# Shaping a minibinder for biotin carboxyl carrier protein

The target is the biotin carboxyl carrier protein of bacterial acetyl-CoA carboxylase.

Target sequence: MAASKIQSPLPGIFYRRPAPDQPNFKEVGDKIEAGDVIGLVEVMKTYTQIQSDVNGVITAFLVDNETSVTPGQVLAEIKT

Starting binder: SNLRWEELTEEEQEEFLDYAEEMVAHFLRQMAKQGRRPSRRDIEKFMNFLEEMLEFYLEMIAERRRRQQ

Folding the sequences together gives this model.
């Protein structure tokens, strides 16, 4: 059983949801397909969508909502 | 990019410093939500974050300048 990691490509603030009053894009246990959005990284007031490269199931989110991240930091783990 | 801080215009320096101030405020709000003061490790991680952000900003400026040539 293989595992994959989704890393931040940018420094910035990680968001689990599109807005404070909306549900998270994904939760642990959700099925995920390549191209699905799992979060946002805000850098200098520009928001970048973070997508999965693989199909699978999300097993962990390693960064809380509104937490700063650096490039290469693992945001989520996927069981493929 | 090999661009250095001293090679930025005053406007570019101010843009980054304004952003850095917002990030300090954000960092402090996150600590306050947790009901605690920043530890040495928290500060070290935040300083590393700012360094990565500066490197990102310098690359942005370098790319901007290349587009204008």
């Amino acid at each position: 059983m293989a595992a994959s990691k989704i890393q931040s490509p940018l420094p910035g603030i990680f968001y689990r949801r599109p807005a404070p009053d909306q549900p998270n894009f994904k939760e642990v246990g959700d099925k995920i397909e390549a191209g699905d959005v799992i979060g946002l990284v805000e850098v200098m007031k520009t928001y970048t969508q973070i997508q999965s490269d693989v199909n699978g199931v999300i097993t962990a989110f390693l960064v809380d909502n509104e937490t700063s991240v650096t490039p290469g930091q693992v945001l989520a783990e996927i069981k493929t | 990019s090999n661009l250095r801080w001293e090679e930025l215009t005053e406007e570019e320096q101010e843009e980054f410093l304004d952003y850095a101030e917002e990030m300090v405020a954000h960092f402090l709000r996150q600590m306050a939500k947790q009901g605690r003061r920043p530890s040495r490790r928290d500060i070290e991680k935040f300083m590393n974050f700012l360094e990565e952000m500066l490197e990102f900003y310098l690359e942005m400026i370098a790319e901007r300048r290349r587009r204008q040539q």

Every structure and outcome here is a computer prediction, not a laboratory measurement.

## The binder's second helix and the target's Pro11 loop

Round 1 tries Phe49His in the binder's second helix, where Phe49 rests on target Gly12, Ser68 and Thr70. The variant is a far poorer predicted binder. It has no reliable modelled placement, perhaps because this patch needs a larger, less polar ring than histidine's.

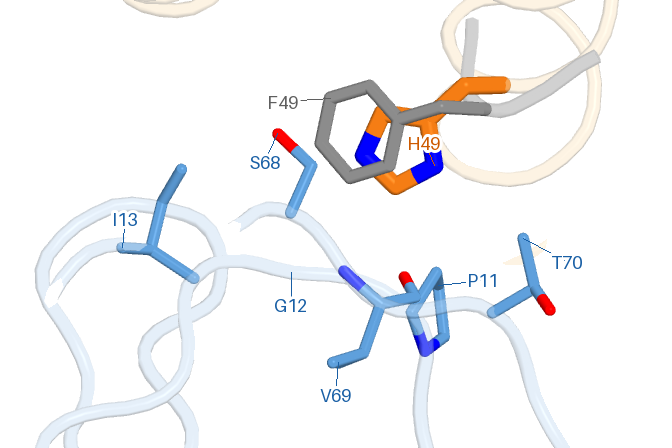
Phe49His near target Gly12, Ser68 and Thr70, with the old side chain gray, the new one orange and target residues blue. Dashes in these pictures mark polar contacts in a single prediction; a bond that most other predictions lack is treated as absent in the text.

Round 2 makes Phe56Met, replacing a ring that lies against target Leu10, Pro11 and Val43. The calculation strongly disfavors it and finds no convincing binding arrangement. Methionine is hydrophobic too, so the ring's breadth and rigidity probably matter.

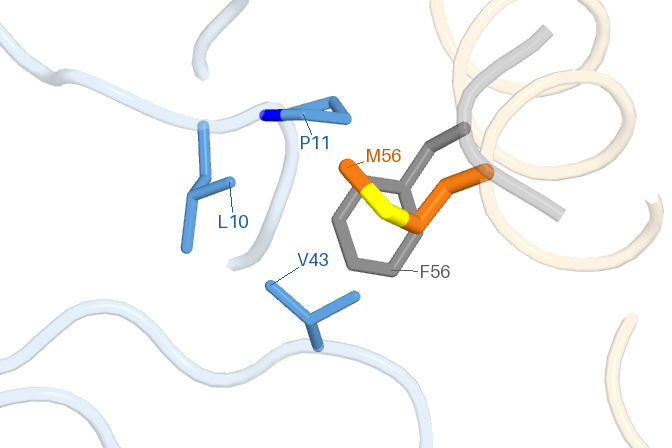
Phe56Met beside target Leu10, Pro11 and Val43.

Round 3 tests Gln30His + Phe56Leu, changing the same ring and a first-helix glutamine that touches target Glu66. The pair is predicted to destabilize the complex greatly. Docking is again uncertain, which fits a need for an aromatic residue at binder position 56, though His30 may share the blame.

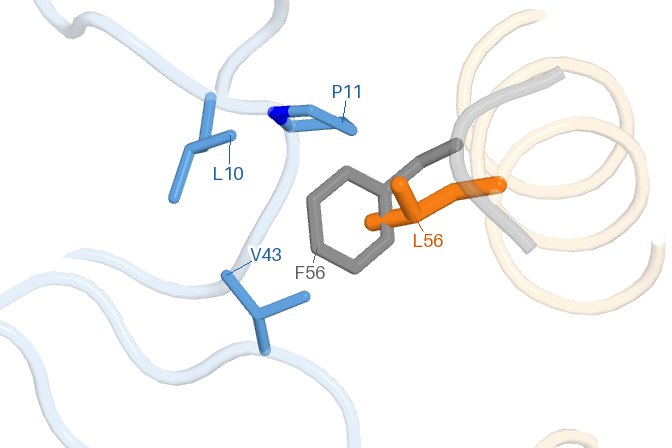
Phe56Leu beside target Leu10, Pro11 and Val43.

Round 4 introduces Asn48His + Phe56Tyr. Binder Asn48 grazes target Thr70, while Phe56 covers target Leu10, Pro11 and Val43. This is a better predicted binder and replaces the start as the best design so far. His48 sits more fully against Thr70, and Tyr56 keeps the old ring's partners. Added contact alongside a preserved aromatic surface may explain the gain, but neither mutation can be credited alone.

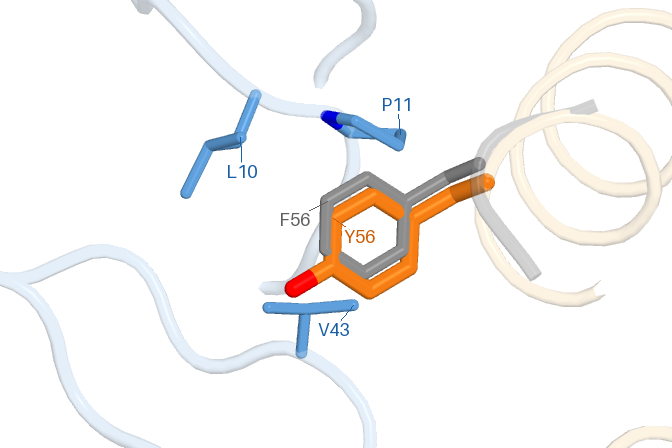
Phe56Tyr beside target Leu10, Pro11 and Val43.

Round 5 tries Phe49Leu + Tyr57Arg. Binder Phe49 now meets target Pro11 as well as Gly12, Ser68 and Thr70, and binder Tyr57 leans on target Met44. Against the best design so far, the pair is heavily disfavored by the calculation. No dependable complex emerges, plausibly because both rings give up their flat packing surfaces at once.

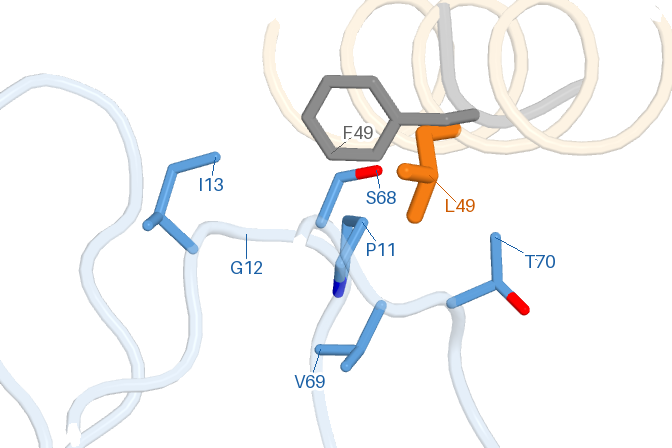
Phe49Leu, overlaid on the earlier design's pose, near target Pro11, Gly12, Ser68 and Thr70.

## Around target Ile13, Ser68 and Met44

Round 6 makes Met23Asn in the first helix, where the methionine lies against target Ile13. The mutation is predicted to stabilize the complex and is carried forward. Asn23 only brushes Ile13, but binder Phe16, Met53 and Met60 gain contact with target Met44. The shorter side chain may let the helices settle differently around that residue.

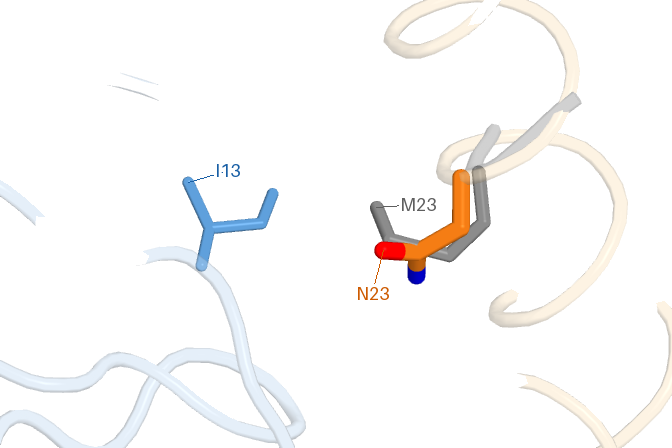
Met23Asn beside target Ile13.

Round 7 tests Phe46Asn at a second-helix position that lightly touches target Ser68. The result is a much poorer predicted binder. That light contact persists and binder Phe49 reaches target Val69, but binder Phe16, His48 and Glu52 lose target Met44, Thr70 and Pro71, respectively. Phe46 may help position the helices despite contributing little direct contact.

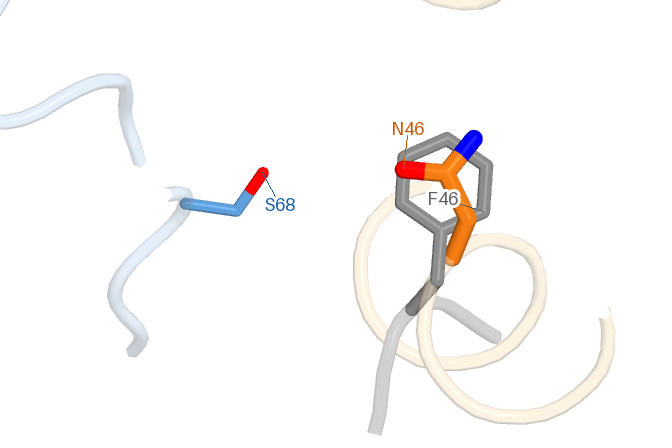
Phe46Asn beside target Ser68.

Round 8, Met53Gly, replaces a second-helix side chain resting on target Met44. The calculation strongly disfavors the change. Gly53 just grazes target Pro11. Met44 gains binder Glu15 but also loses binder Phe16 and Met60, and binder Gln30 loses a hydrogen bond to target Glu66. Glycine probably leaves a cavity and loosens the helix.

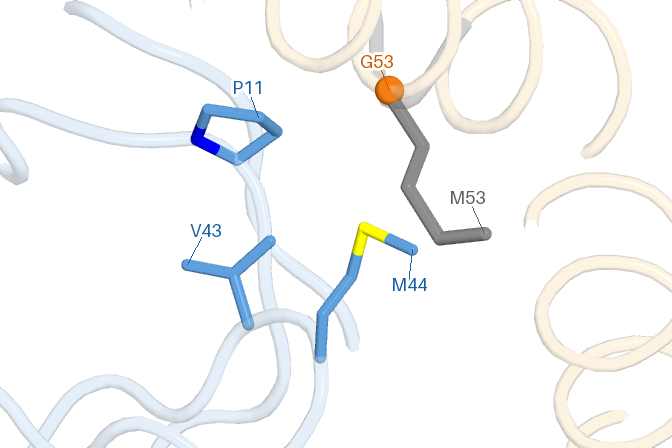
Met53Gly near target Pro11, Val43 and Met44.

Round 9 tries Phe49Tyr, adding a hydroxyl to the ring over target Pro11, Gly12, Ser68 and Thr70. This is a poorer predicted binder. Tyr49 keeps those partners and adds target Val69, and binder Tyr19 hydrogen-bonds to the backbone of target Met44. However, binder Phe16 and Met53 lose Met44, and binder His48 loses Thr70. Making room for the hydroxyl may shift the binder at the expense of packing elsewhere.

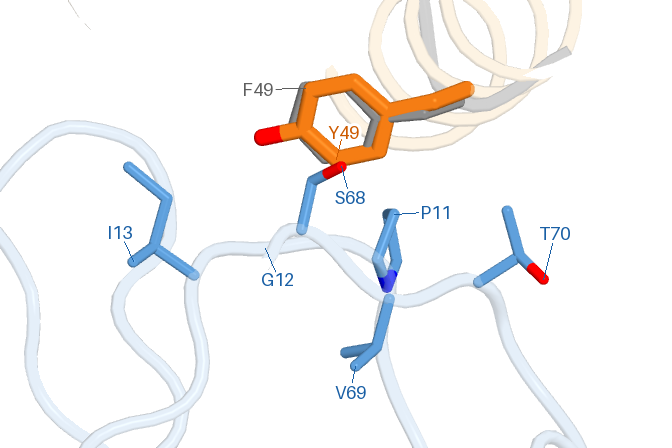
Phe49Tyr near target Pro11, Gly12, Ser68, Val69 and Thr70.

## The charged edges and the patch at target Gly12

Round 10 combines Gln30Arg + Met60Ile. Binder Gln30 hydrogen-bonds to target Glu66, and Met60 contacts target Met44. Together the mutations are predicted to destabilize the complex. Arg30 switches to a salt bridge with target Asp64 and a hydrogen bond and packing with target Thr67, while Ile60 scarcely reaches Met44. The new interactions apparently do not repay what is lost.

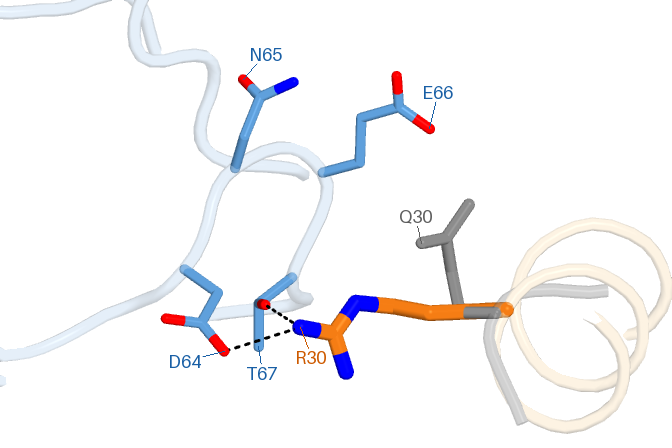
Gln30Arg near target Asp64, Glu66 and Thr67.

Round 11 makes Phe49Ser + Met53Glu, changing the ring over target Gly12 and its neighbors and the methionine against target Met44. The variant is a far poorer predicted binder, and its position on the target is unresolved. Serine likely covers too little surface, while glutamate would bring a charge into nonpolar surroundings.

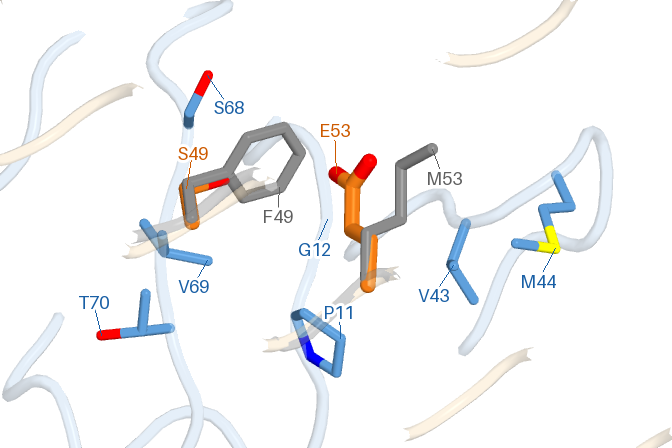
Phe49Ser + Met53Glu, overlaid on the earlier design's pose, near target Pro11, Gly12, Met44 and Thr70.

Round 12 tests Tyr19Arg + Glu52Asp. First-helix Tyr19 lies on target Met44, and second-helix Glu52 on target Thr70 and Pro71. The pair is disfavored by the calculation. Arg19 keeps Met44 but places its positive charge against target Lys45, and the shorter Asp52 trades Thr70 for target Pro11. Binder His48, Tyr56 and Met60 lose Thr70, Pro11 and Met44, respectively. Both repulsion and looser packing could contribute.

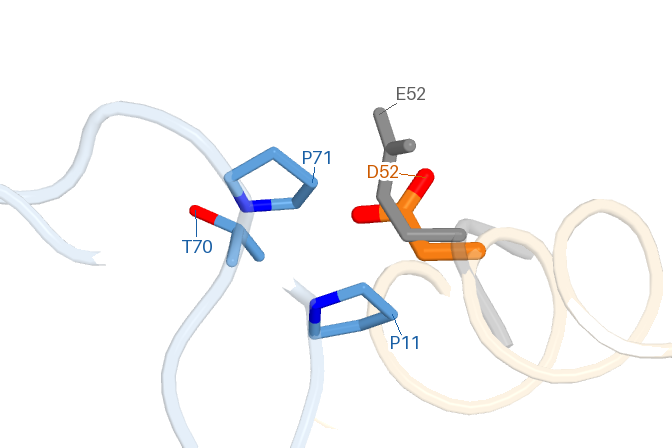
Glu52Asp near target Pro11, Thr70 and Pro71.

Round 13 applies Phe49Gly to the ring covering target Pro11, Gly12, Ser68 and Thr70. It is predicted to destabilize the complex severely. The binder finds no well-defined seat, presumably because glycine has no side chain to lay across this patch.

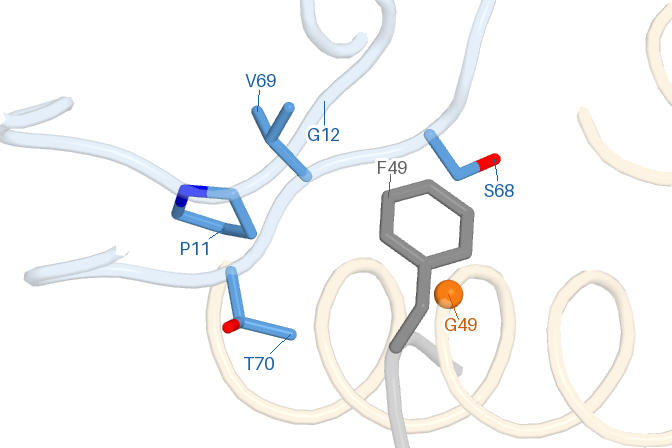
Phe49Gly near target Pro11, Gly12, Ser68 and Thr70.

Round 14 tries Glu22Leu, where the first-helix glutamate forms a salt bridge with target Lys45. A much poorer predicted binder results. Leu22 makes no lasting target contact, and binder Phe16 loses target Met44. The charge pair probably anchors this helix in a way a nonpolar side chain cannot.

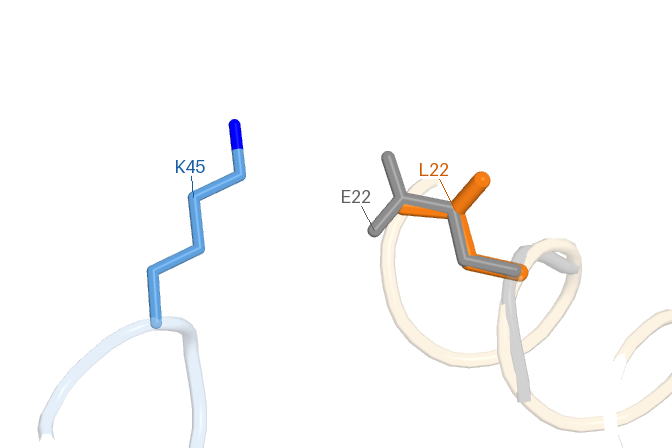
Glu22Leu beside target Lys45.

## The target's Met44 loop and the periphery

Round 15 introduces Tyr19Trp + Met60Ile at binder positions that both contact target Met44. The calculation strongly disfavors the pair. Trp19 stays on Met44, but Ile60 falls out of contact, binder Met53 loses Met44, and binder Gln30 loses its hydrogen bond to target Glu66. The bulkier ring or the branched isoleucine may disturb the fit. Met60Ile also appears in round 10, but is never tested alone.

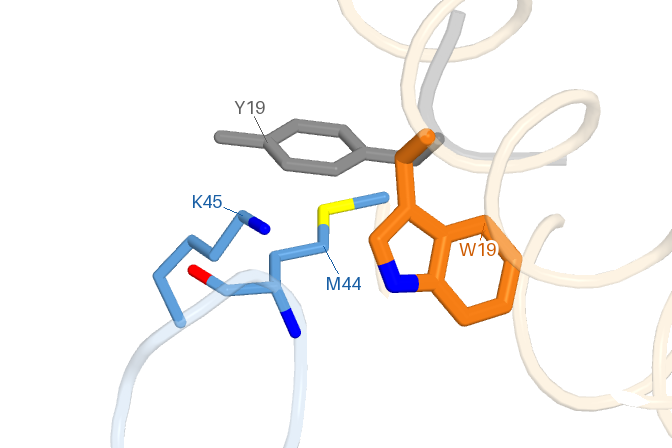
Tyr19Trp beside target Met44 and Lys45.

Round 16 makes Lys33Ser + Phe49Met. Binder Lys33 now only skims target Glu66, while Phe49 spans target Pro11, Gly12, Ser68 and Thr70. This is a far poorer predicted binder. Met49 retains only Ser68 and Thr70, Ser33 has no regular partner, and binder Gln30 loses its bond to Glu66, although binder Tyr19 gains target Lys45. Given the earlier rounds, the missing ring is the likelier cause.

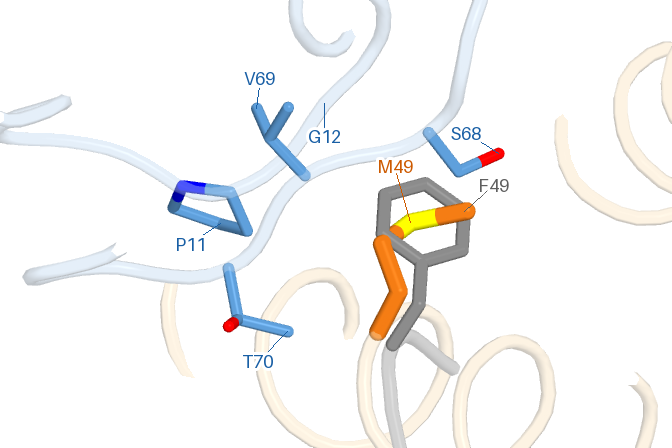
Phe49Met near target Pro11, Gly12, Ser68 and Thr70.

Round 17 tests Gln34Lys + Met53Leu. First-helix Gln34 has no consistent target contact, and Met53 rests on target Met44. The pair is favored by the calculation and joins the best design so far. Lys34 brushes target Asp64, and Leu53 lightly meets target Pro11 and Val43. Binder Tyr19 gains a hydrogen bond to target Glu42 and contact with Val43, while binder Glu15 replaces binder Phe16 against Met44. Charge attraction, repacking around the leucine, or both may be responsible.

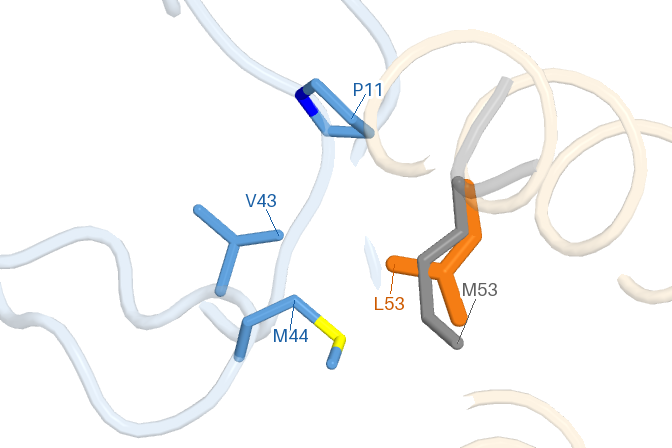
Met53Leu near target Pro11, Val43 and Met44.

Round 18 tries Glu59Asp at a second-helix position with no persistent target contact. Predicted binding is essentially unchanged, so Glu59 stays. Asp59 also lacks a target partner and keeps the same charge, which probably explains the indifference.

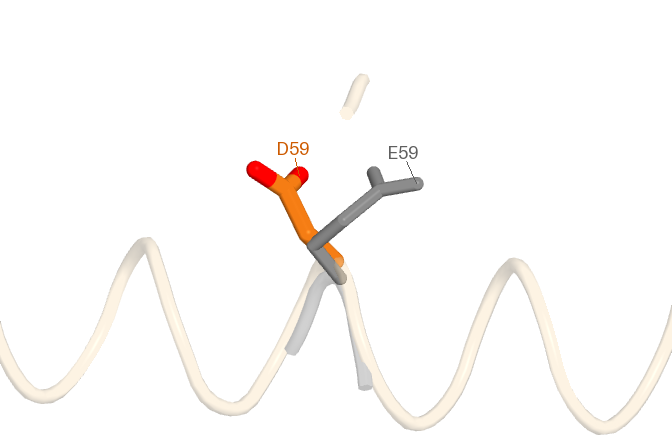
Glu59Asp, with no target residue near enough to draw.

## What this target wants from a binder

The best design overall comes from round 17 and carries Met23Asn + Gln34Lys + Asn48His + Met53Leu + Phe56Tyr. It is a far better predicted binder than the start, with a confidently modelled interface.

Final binder: SNLRWEELTEEEQEEFLDYAEENVAHFLRQMAKKGRRPSRRDIEKFMHFLEELLEYYLEMIAERRRRQQ

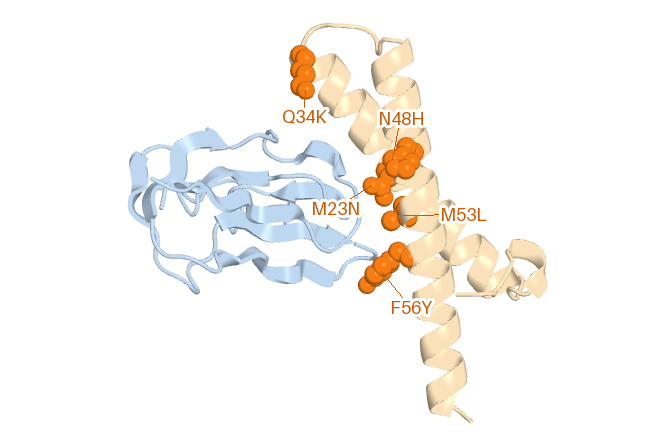
The final complex, with the target pale blue, the binder pale orange and side chains that differ from the start as orange spheres.

The predictions favor an aromatic center on the binder's second helix. Position 49 prefers phenylalanine over target Pro11, Gly12, Ser68 and Thr70, where even tyrosine falls short. Binder position 56 suits tyrosine or phenylalanine against target Leu10, Pro11 and Val43, and position 53 suits leucine or methionine. Binder His48 and Glu52 extend the interface across target Thr70, while binder Tyr19 and Tyr57 flank target Met44.

On the binder's first helix, the predictions favor an acidic Glu22 opposite target Lys45 and asparagine over methionine at position 23. Binder His26 and Gln30 supply hydrogen bonds to target Glu66.

The calculations argue against removing the central rings, putting glycine at binder position 53, breaking the salt bridge to target Lys45 and, more tentatively, placing a positive charge beside that lysine. They also caution against treating a residue such as binder Phe46 as expendable because it hardly meets the target: a mutation's effects can reach across the whole interface.